The target was proteasome assembly chaperone 4 from Babesia.

Target sequence: MEVHKTSFTVYDKVINVLSVEFDKGVYIWVGDESQVCKDLHCGFPFKNIQGEEVVGSTLIGDLDTLSCDLSKTFAKRFNTAVFMSYNIDENDSTMLSLLQEALIKALVDMYPQYAKN

Starting minibinder sequence: SILKKLSKKSLLYLIKFFKEQLKSLIKKMKKNKNVENLPILEQLYEMLEDVEENPDKIKVDDEEEEELSEEEEQEFKDYFKKEYGIN

In silico complex, binder last:
Amino acid sequence: MEVHKTSFTVYDKVINVLSVEFDKGVYIWVGDESQVCKDLHCGFPFKNIQGEEVVGSTLIGDLDTLSCDLSKTFAKRFNTAVFMSYNIDENDSTMLSLLQEALIKALVDMYPQYAKN
Amino acid sequence: SILKKLSKKSLLYLIKFFKEQLKSLIKKMKKNKNVENLPILEQLYEMLEDVEENPDKIKVDDEEEEELSEEEEQEFKDYFKKEYGIN
């Protein structure tokens, strides 16, 4: 089990990422400046004959959030269970799109062994 | 497959599995004086404990709250035993 850290900037905002690889799963924390966990969501992949599907659950927090969507996105991409806490208070849709794009790249680079489909 | 019906019961098994691994990691980090990231991971551990104590807080995409049949429960146990080594 290893702790991985990275950061990136979207416009002038620094985004910090902490991730932990467990046996059969990954935890992802995303934050800007404080080390606070406000929510916890998970995504869980499964495959059927017609393709891949993912299901999500909110353990702490609200459904229909970006954190819920991101946990499912990474669970599908990494083909493993993903737990996620997302602590960026940002509502601008362009900013969120750039953040998501950068976050996906950062985590794919962090776990190149999982990025194969 | 049981994956089409992700239930609170199946999530609690998975949460227990990850909580035990996280406990081991936190203990190792404290022993090595790797304190920089402990606040995040300790909050995660407390959140996982809170979920286990209050499973009614869990919200699933599908609002399936039906109790599993004996066949479905056995399929679930077999799947998690195969994938995660959990009863």

None of these binders was made or assayed; all structures and binding effects are computed predictions.

The first mutant carried L41I, D50F and Y84F. In the starting binder, Leu41 of helix 2 lay against the target's Val20 and Tyr27, Asp50 grazed Ile60, and Tyr84 of helix 3 met Lys24 and Phe44. The mutant scored level with the start, which remained the incumbent, the best design so far. In a shifted pose, Ile41 lost steady contact, Phe50 covered target Ile60, and Phe84 traded target Phe44 for Ala81. Gains and losses may have cancelled.

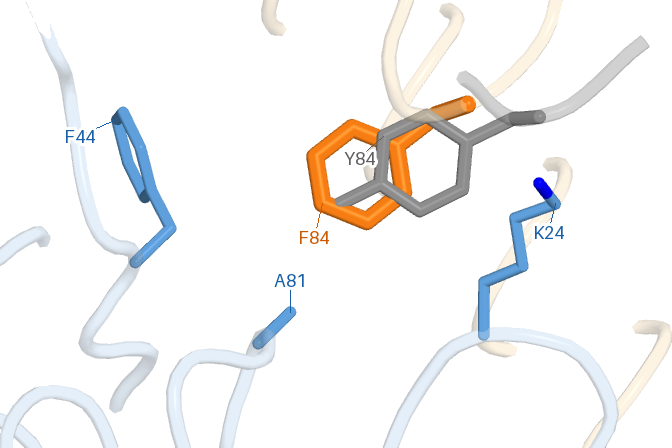
Y84F beside target Lys24, Phe44 and Ala81, with the old side chain gray, the new one orange and target residues blue. Dashes in these pictures mark polar contacts in a single prediction; only those that persist from model to model count as bonds in the text.

The next mutant combined F18Y and K59E. Phe18 of helix 1 touched the target's Phe22, Lys24, Gly25, Ala81 and Phe83, while loop residue Lys59 formed a salt bridge with target Asp62. Both edits were predicted to be tolerated together, without gain. Tyr18 hydrogen-bonded to the backbone of target Lys24. Glu59 lost the salt bridge but kept its backbone bonds to target Ser57 and Thr58, which need no particular side chain and may have softened the charge reversal.

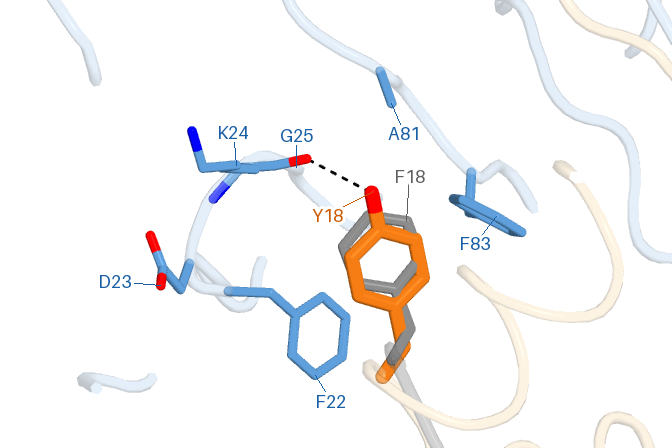
F18Y among target Phe22, Lys24, Gly25 and Phe83.

L14I and Q21V both altered helix 1. Leu14 had rested on the target's Phe44 and Phe83, and Gln21 had touched Phe22 and bonded to the backbone of Asp23. This pair was predicted to improve binding, and the mutant became the incumbent. The binder shifted: Ile14 added target Cys42 and Leu59 to its partners, Val21 lay on Phe22, and the binder's Phe17 and Phe18 found further nonpolar contacts. A closer hydrophobic fit probably outweighed the lost hydrogen bond, although neither edit was tried alone.

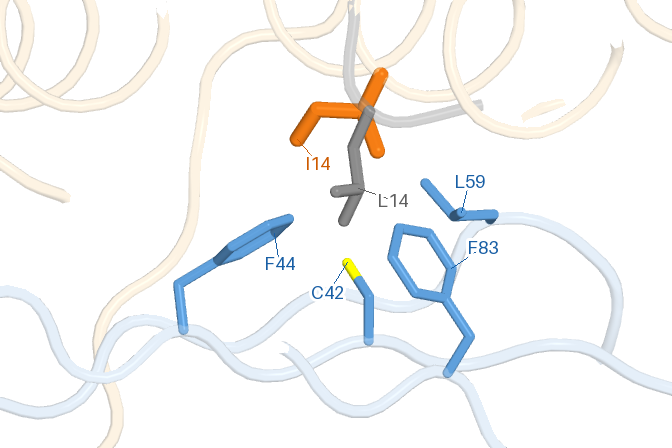
L14I with target Cys42, Phe44, Leu59 and Phe83, the old binder overlaid on the new pose.

On that background came V21T, L41I and I58V. Val21 had contacted the target's Phe22, Leu41 had contacted Tyr27, and loop residue Ile58 had brushed Thr58 and Leu59. The mutant scored far below the incumbent. The pose moved, Thr21 sat among target Phe22, Lys24 and Phe83, Ile41 disengaged, and the binder's Leu11 and Ile14 lost target Leu59. Placing a hydroxyl among aromatic rings may have been costly, especially as L41I had appeared earlier without net harm.

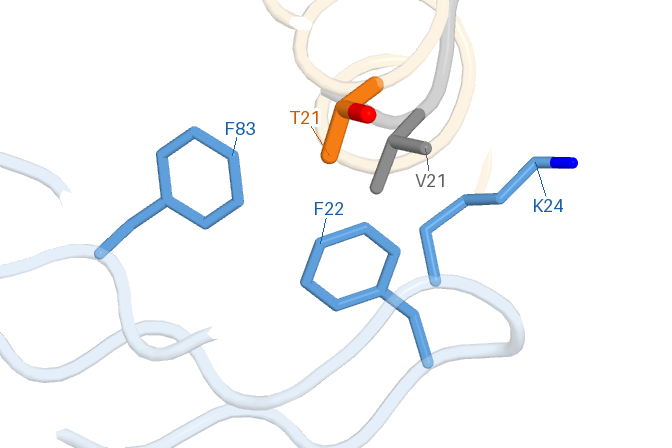
V21T with target Phe22, Lys24 and Phe83, the old binder overlaid on the new pose.

Another mutant joined E36Q, I58V and D61E. Glu36 of helix 2 had paired with the target's Lys5, Ile58 was peripheral, and loop residue Asp61 touched target Leu63 near the like-charged Asp64. Predicted binding was essentially unchanged. Gln36 hydrogen-bonded to Lys5, Val58 had no lasting contact, and Glu61 stayed on Leu63. A neutral hydrogen bond apparently could stand in for the salt bridge.

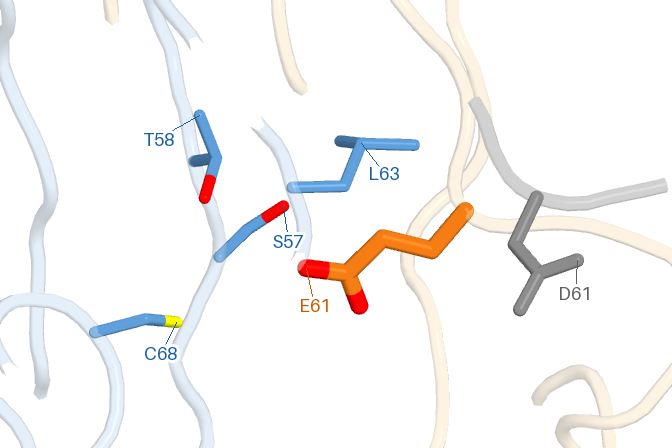
D61E near target Ser57, Thr58 and Leu63.

L11I and V51S changed a helix 1 leucine lying on the target's Ser57 and Leu59 and a helix 2 valine lying on its Ile60. The mutant scored about the same as the incumbent. Ile11 kept both partners, as might be expected of a similar nonpolar side chain. Ser51 only skimmed the target, suggesting that the valine's contact had contributed little.

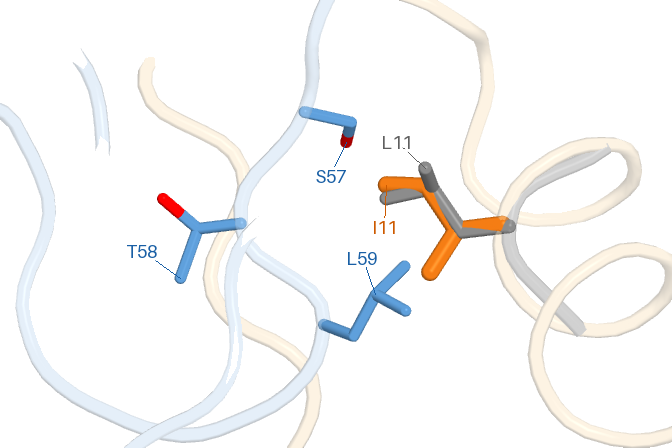
L11I against target Ser57, Thr58 and Leu59.

L25Y, V60D and E75A were tried together. Leu25 of helix 1 had met the target's Met1 and Val20, loop residue Val60 had grazed Leu63, and Glu75 of helix 3 had touched Phe46 and Ile49. The set was predicted to be tolerated but offered no advantage. Tyr25 reached target Val3 and bonded to the backbones of Glu2 and Glu21, whereas Asp60 lacked a steady partner and Ala75 kept only Phe46. The tyrosine's gains were perhaps worth little, or were offset elsewhere.

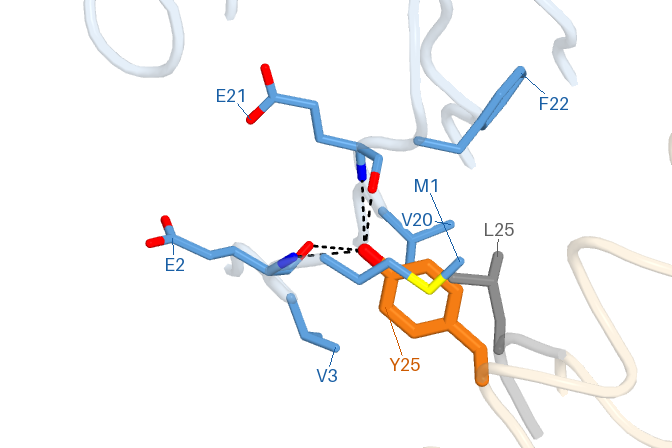
L25Y with target Met1, Glu2, Val3, Val20 and Glu21.

K4I and Q43Y followed. Lys4, in the binder's opening loop, had hovered near target residues Glu53 to Gly56, and Gln43 of helix 2 had hydrogen-bonded to the backbones of target Gln35 and Cys37. The edits were predicted to weaken binding. Ile4 remained marginal, and Tyr43 touched Cys37 but made neither bond. Their loss was the likelier cause, since a rigid phenol cannot easily mimic the geometry of glutamine's amide.

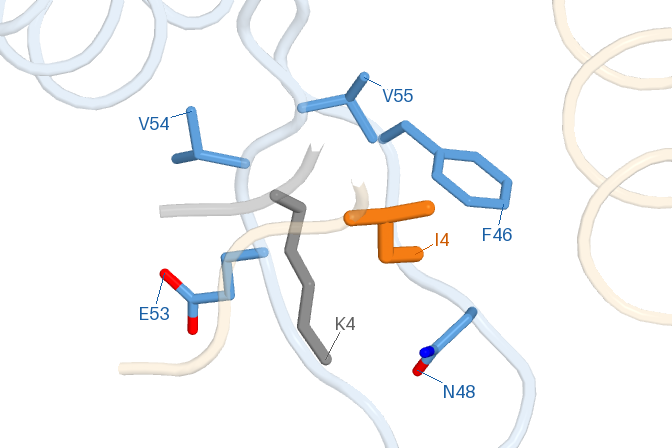
K4I near target Asn48, Glu53, Val54 and Val55.

P39K and L48R put two positive charges on helix 2. Pro39 had only brushed the target's Gln35, while Leu48 had nestled against its Leu40 and Ile60. This mutant scored below the incumbent. Lys39 gained a bond to the backbone of target Ser34, but Arg48 left Leu40 and scarcely reached Ile60. That nonpolar patch probably offered a charged group nothing in return for giving up water.

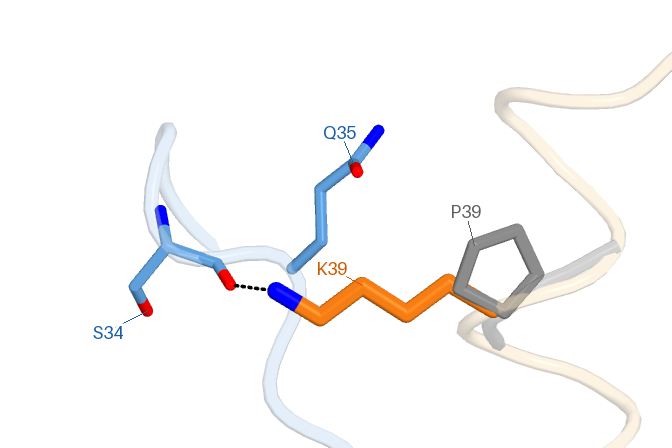
P39K beside target Ser34 and Gln35.

The next edits were L6A, L25Y and F76M. Loop residue Leu6 had touched the target's Val55, Leu25 its Met1 and Val20, and Phe76 of helix 3 its Phe44 and Phe46. The combination was predicted to impair binding. Tyr25 repeated its earlier contacts, while Ala6 lost Val55 and Met76 lost Phe44. Because L25Y had already appeared in a neutral mutant, thinner packing at position 6 or 76 seemed the better explanation.

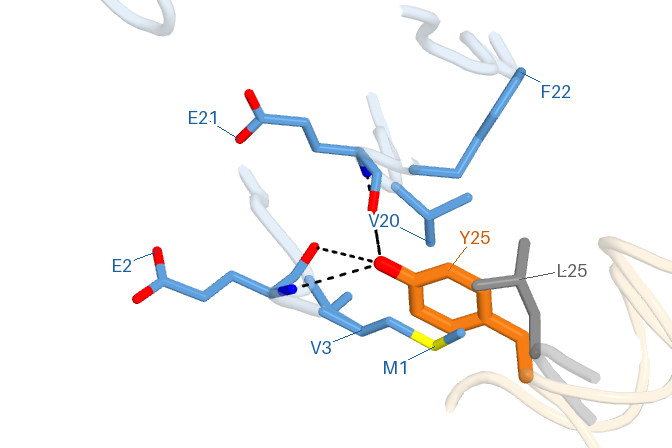
L25Y in this mutant, among target Met1, Glu2, Val3, Val20 and Glu21.

M29S, L44A and Y84N shortened one side chain in each helix. Met29 had contacted the target's Met1; Leu44 its Tyr27, Cys37 and Leu40; and Tyr84 its Lys24. The mutant scored on a par with the incumbent. Ser29 and Asn84 largely let go, and Ala44 retained only Tyr27. However, the pose shifted and brought the binder's Leu3 onto target Phe46 and its Leu6 and Leu11 onto Phe44, which may have compensated.

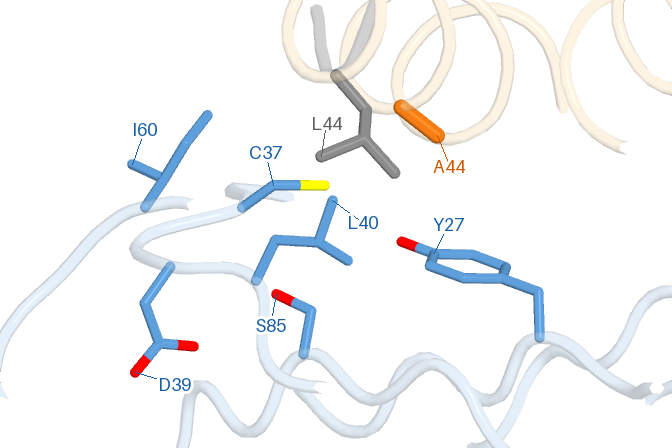
L44A with target Tyr27, Cys37 and Leu40.

F18L and Y79F each replaced an aromatic residue. In the incumbent, Phe18 sat among the target's Phe22, Tyr27, Leu40 and Phe83, and Tyr79 of helix 3 lay on its Phe44 and Phe46. The pair was predicted to be damaging. Phe79 preserved both contacts, but Leu18 no longer reached Phe22 or Tyr27. Leucine was probably too small to span this aromatic pocket, hydrophobic though it is.

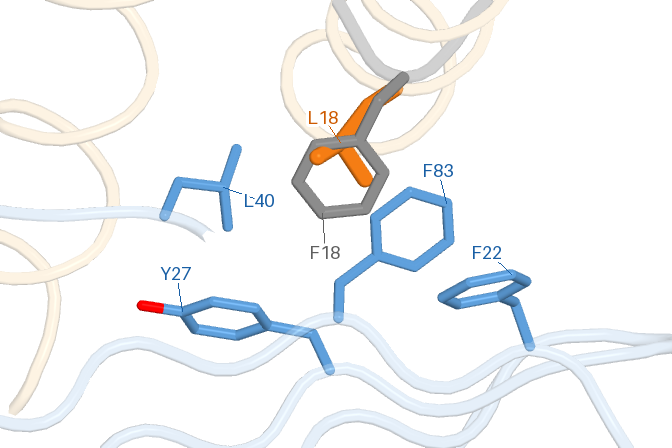
F18L among target Phe22, Tyr27, Leu40 and Phe83.

K4L and E72I changed the loosely engaged Lys4 and a helix 3 glutamate that had hydrogen-bonded to the target's Asn48. Predicted binding stayed about where it was. Leu4 hardly touched the target, and Ile72 leaned on Asn48 without the bond. Neither charged side chain appeared essential.

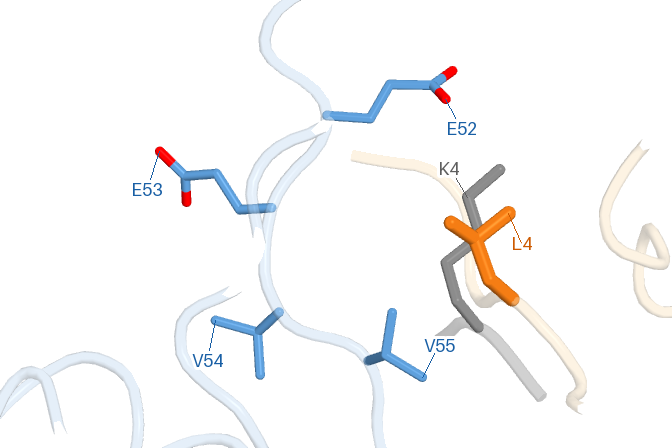
K4L near target Glu52, Glu53, Val54 and Val55.

L11E and F76S were then paired. Leu11 had lain on the target's Ser57 and Leu59, and Phe76 on its Phe44 and Phe46. The mutant scored below the incumbent. Glu11 kept its neighbours and added a hydrogen bond to Ser57, whereas Ser76 retained just a glancing contact with Phe46. As with F76M, removing the ring plausibly hurt, though a charge beside Leu59 could also have contributed.

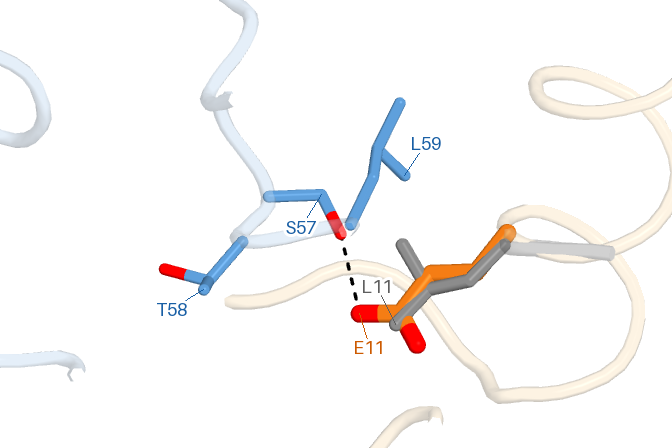
L11E against target Ser57, Thr58 and Leu59.

Another mutant carried L3F, F18N and E72Y. Loop residue Leu3 had touched the target's Lys72, Phe18 had filled the aromatic pocket, and the binder's Glu72 had bonded to target Asn48. These edits were predicted to weaken binding. Phe3 made only faint contacts, and Tyr72 moved to target Phe46. Asn18 hydrogen-bonded to target Tyr27 but lost Phe22 and Leu40. Together with F18L, this suggested that the pocket needed a large ring more than a polar partner.

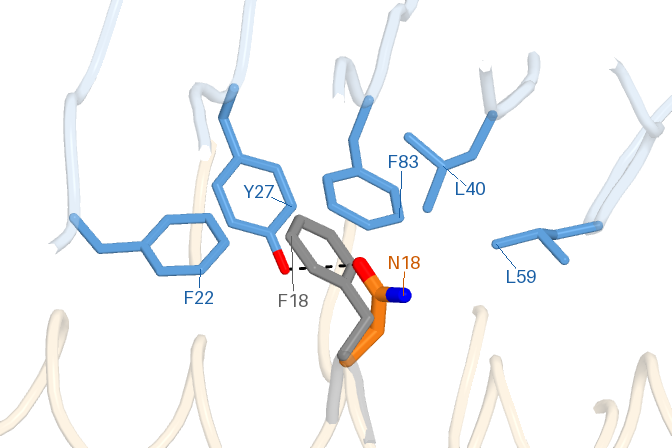
F18N among target Phe22, Tyr27, Leu40 and Phe83.

L3K, F17W and V51A came next. Leu3 had met the target's Lys72, Phe17 of helix 1 its Phe22 and Phe83, and Val51 its Ile60. The trio was predicted to be tolerated, and the incumbent stayed. Lys3 formed a salt bridge with target Asp69, while Trp17 and Ala51 kept the old partners. Position 17 seemed to have room for a larger ring, and the new ion pair brought no evident net benefit.

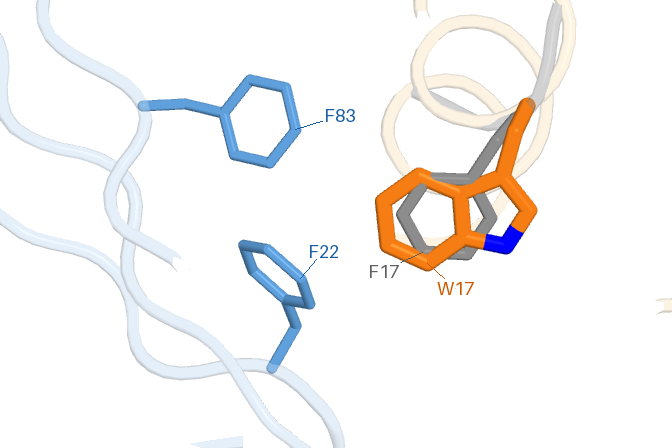
F17W beside target Phe22 and Phe83.

I14V, E72T and Y84R were also combined. Ile14 had contacted the target's Cys42, Phe44, Leu59 and Phe83, Glu72 had bonded to Asn48, and Tyr84 had bonded to the backbone of Lys24. This mutant was predicted to impair binding. Val14 lost Cys42, Thr72 turned to target Phe46, and Arg84 had no stable contact. Each of those lost interactions had also vanished in a neutral mutant, so the contacts singled out no cause; small costs may have accumulated.

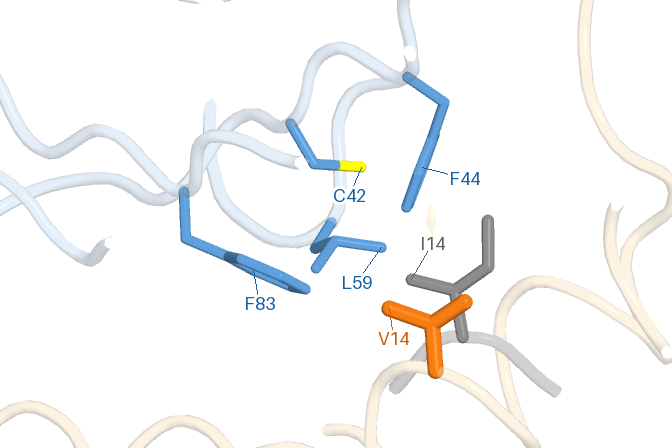
I14V with target Cys42, Phe44, Leu59 and Phe83.

S10T, E65Y and L68Y altered one residue in helix 1 and two in the loop before helix 3, none of which had touched the target steadily. The edits were predicted to strengthen binding, and the mutant became the incumbent. Thr10 still had no partner, but Tyr65 settled on target Leu63 and Tyr68 on Val55. The rings probably extended the interface over these nonpolar side chains, though their separate contributions were not established.

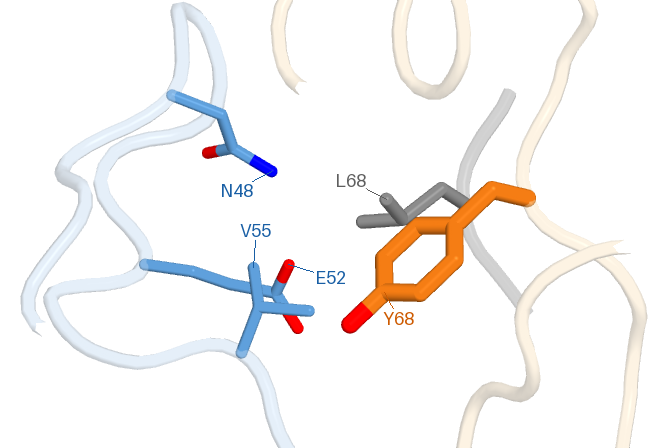
L68Y near target Asn48, Glu52 and Val55.

That mutant was the best design overall. It carried S10T, L14I, Q21V, E65Y and L68Y, and scored far above the start in predicted binding.

Final sequence: SILKKLSKKTLLYIIKFFKEVLKSLIKKMKKNKNVENLPILEQLYEMLEDVEENPDKIKVDDEEYEEYSEEEEQEFKDYFKKEYGIN

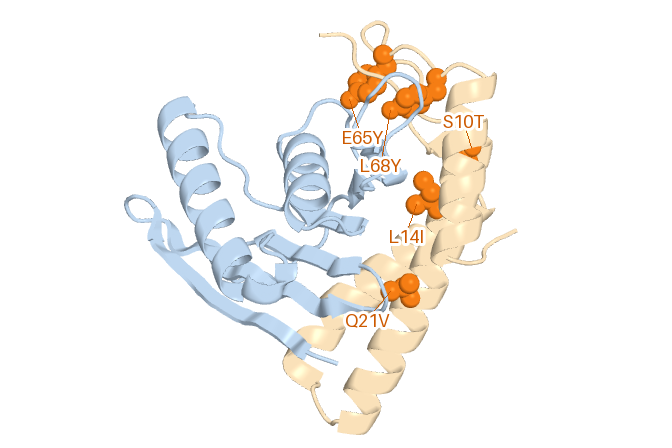
The final complex, with the target pale blue, the binder pale orange and side chains that differ from the start as orange spheres.

Taken together, the predictions favored a broad hydrophobic interface with polar contacts at its margins, although every lesson about a single position was inferred from combined edits. On helix 1, they favored a large ring, Phe or Tyr, at position 18 against the target's Phe22 and Phe83, supported by an aromatic residue at 17 and by Ile14 and Val21. On helix 2, they favored Leu48 against target Leu40 and Ile60, and Gln43 for its bonds to the target backbone. Further along, they favored tyrosines at loop positions 65 and 68 over target Leu63 and Val55, and Phe76 against target Phe44 and Phe46.

Binder positions 36, 51 and 59 appeared more forgiving. The predictions argued against removing the ring at 18 or 76, placing a polar or charged group at 21 or 48, and exchanging the amide at 43 for a bulky ring. They gave no support to sacrificing well-fitted nonpolar packing for an extra hydrogen bond.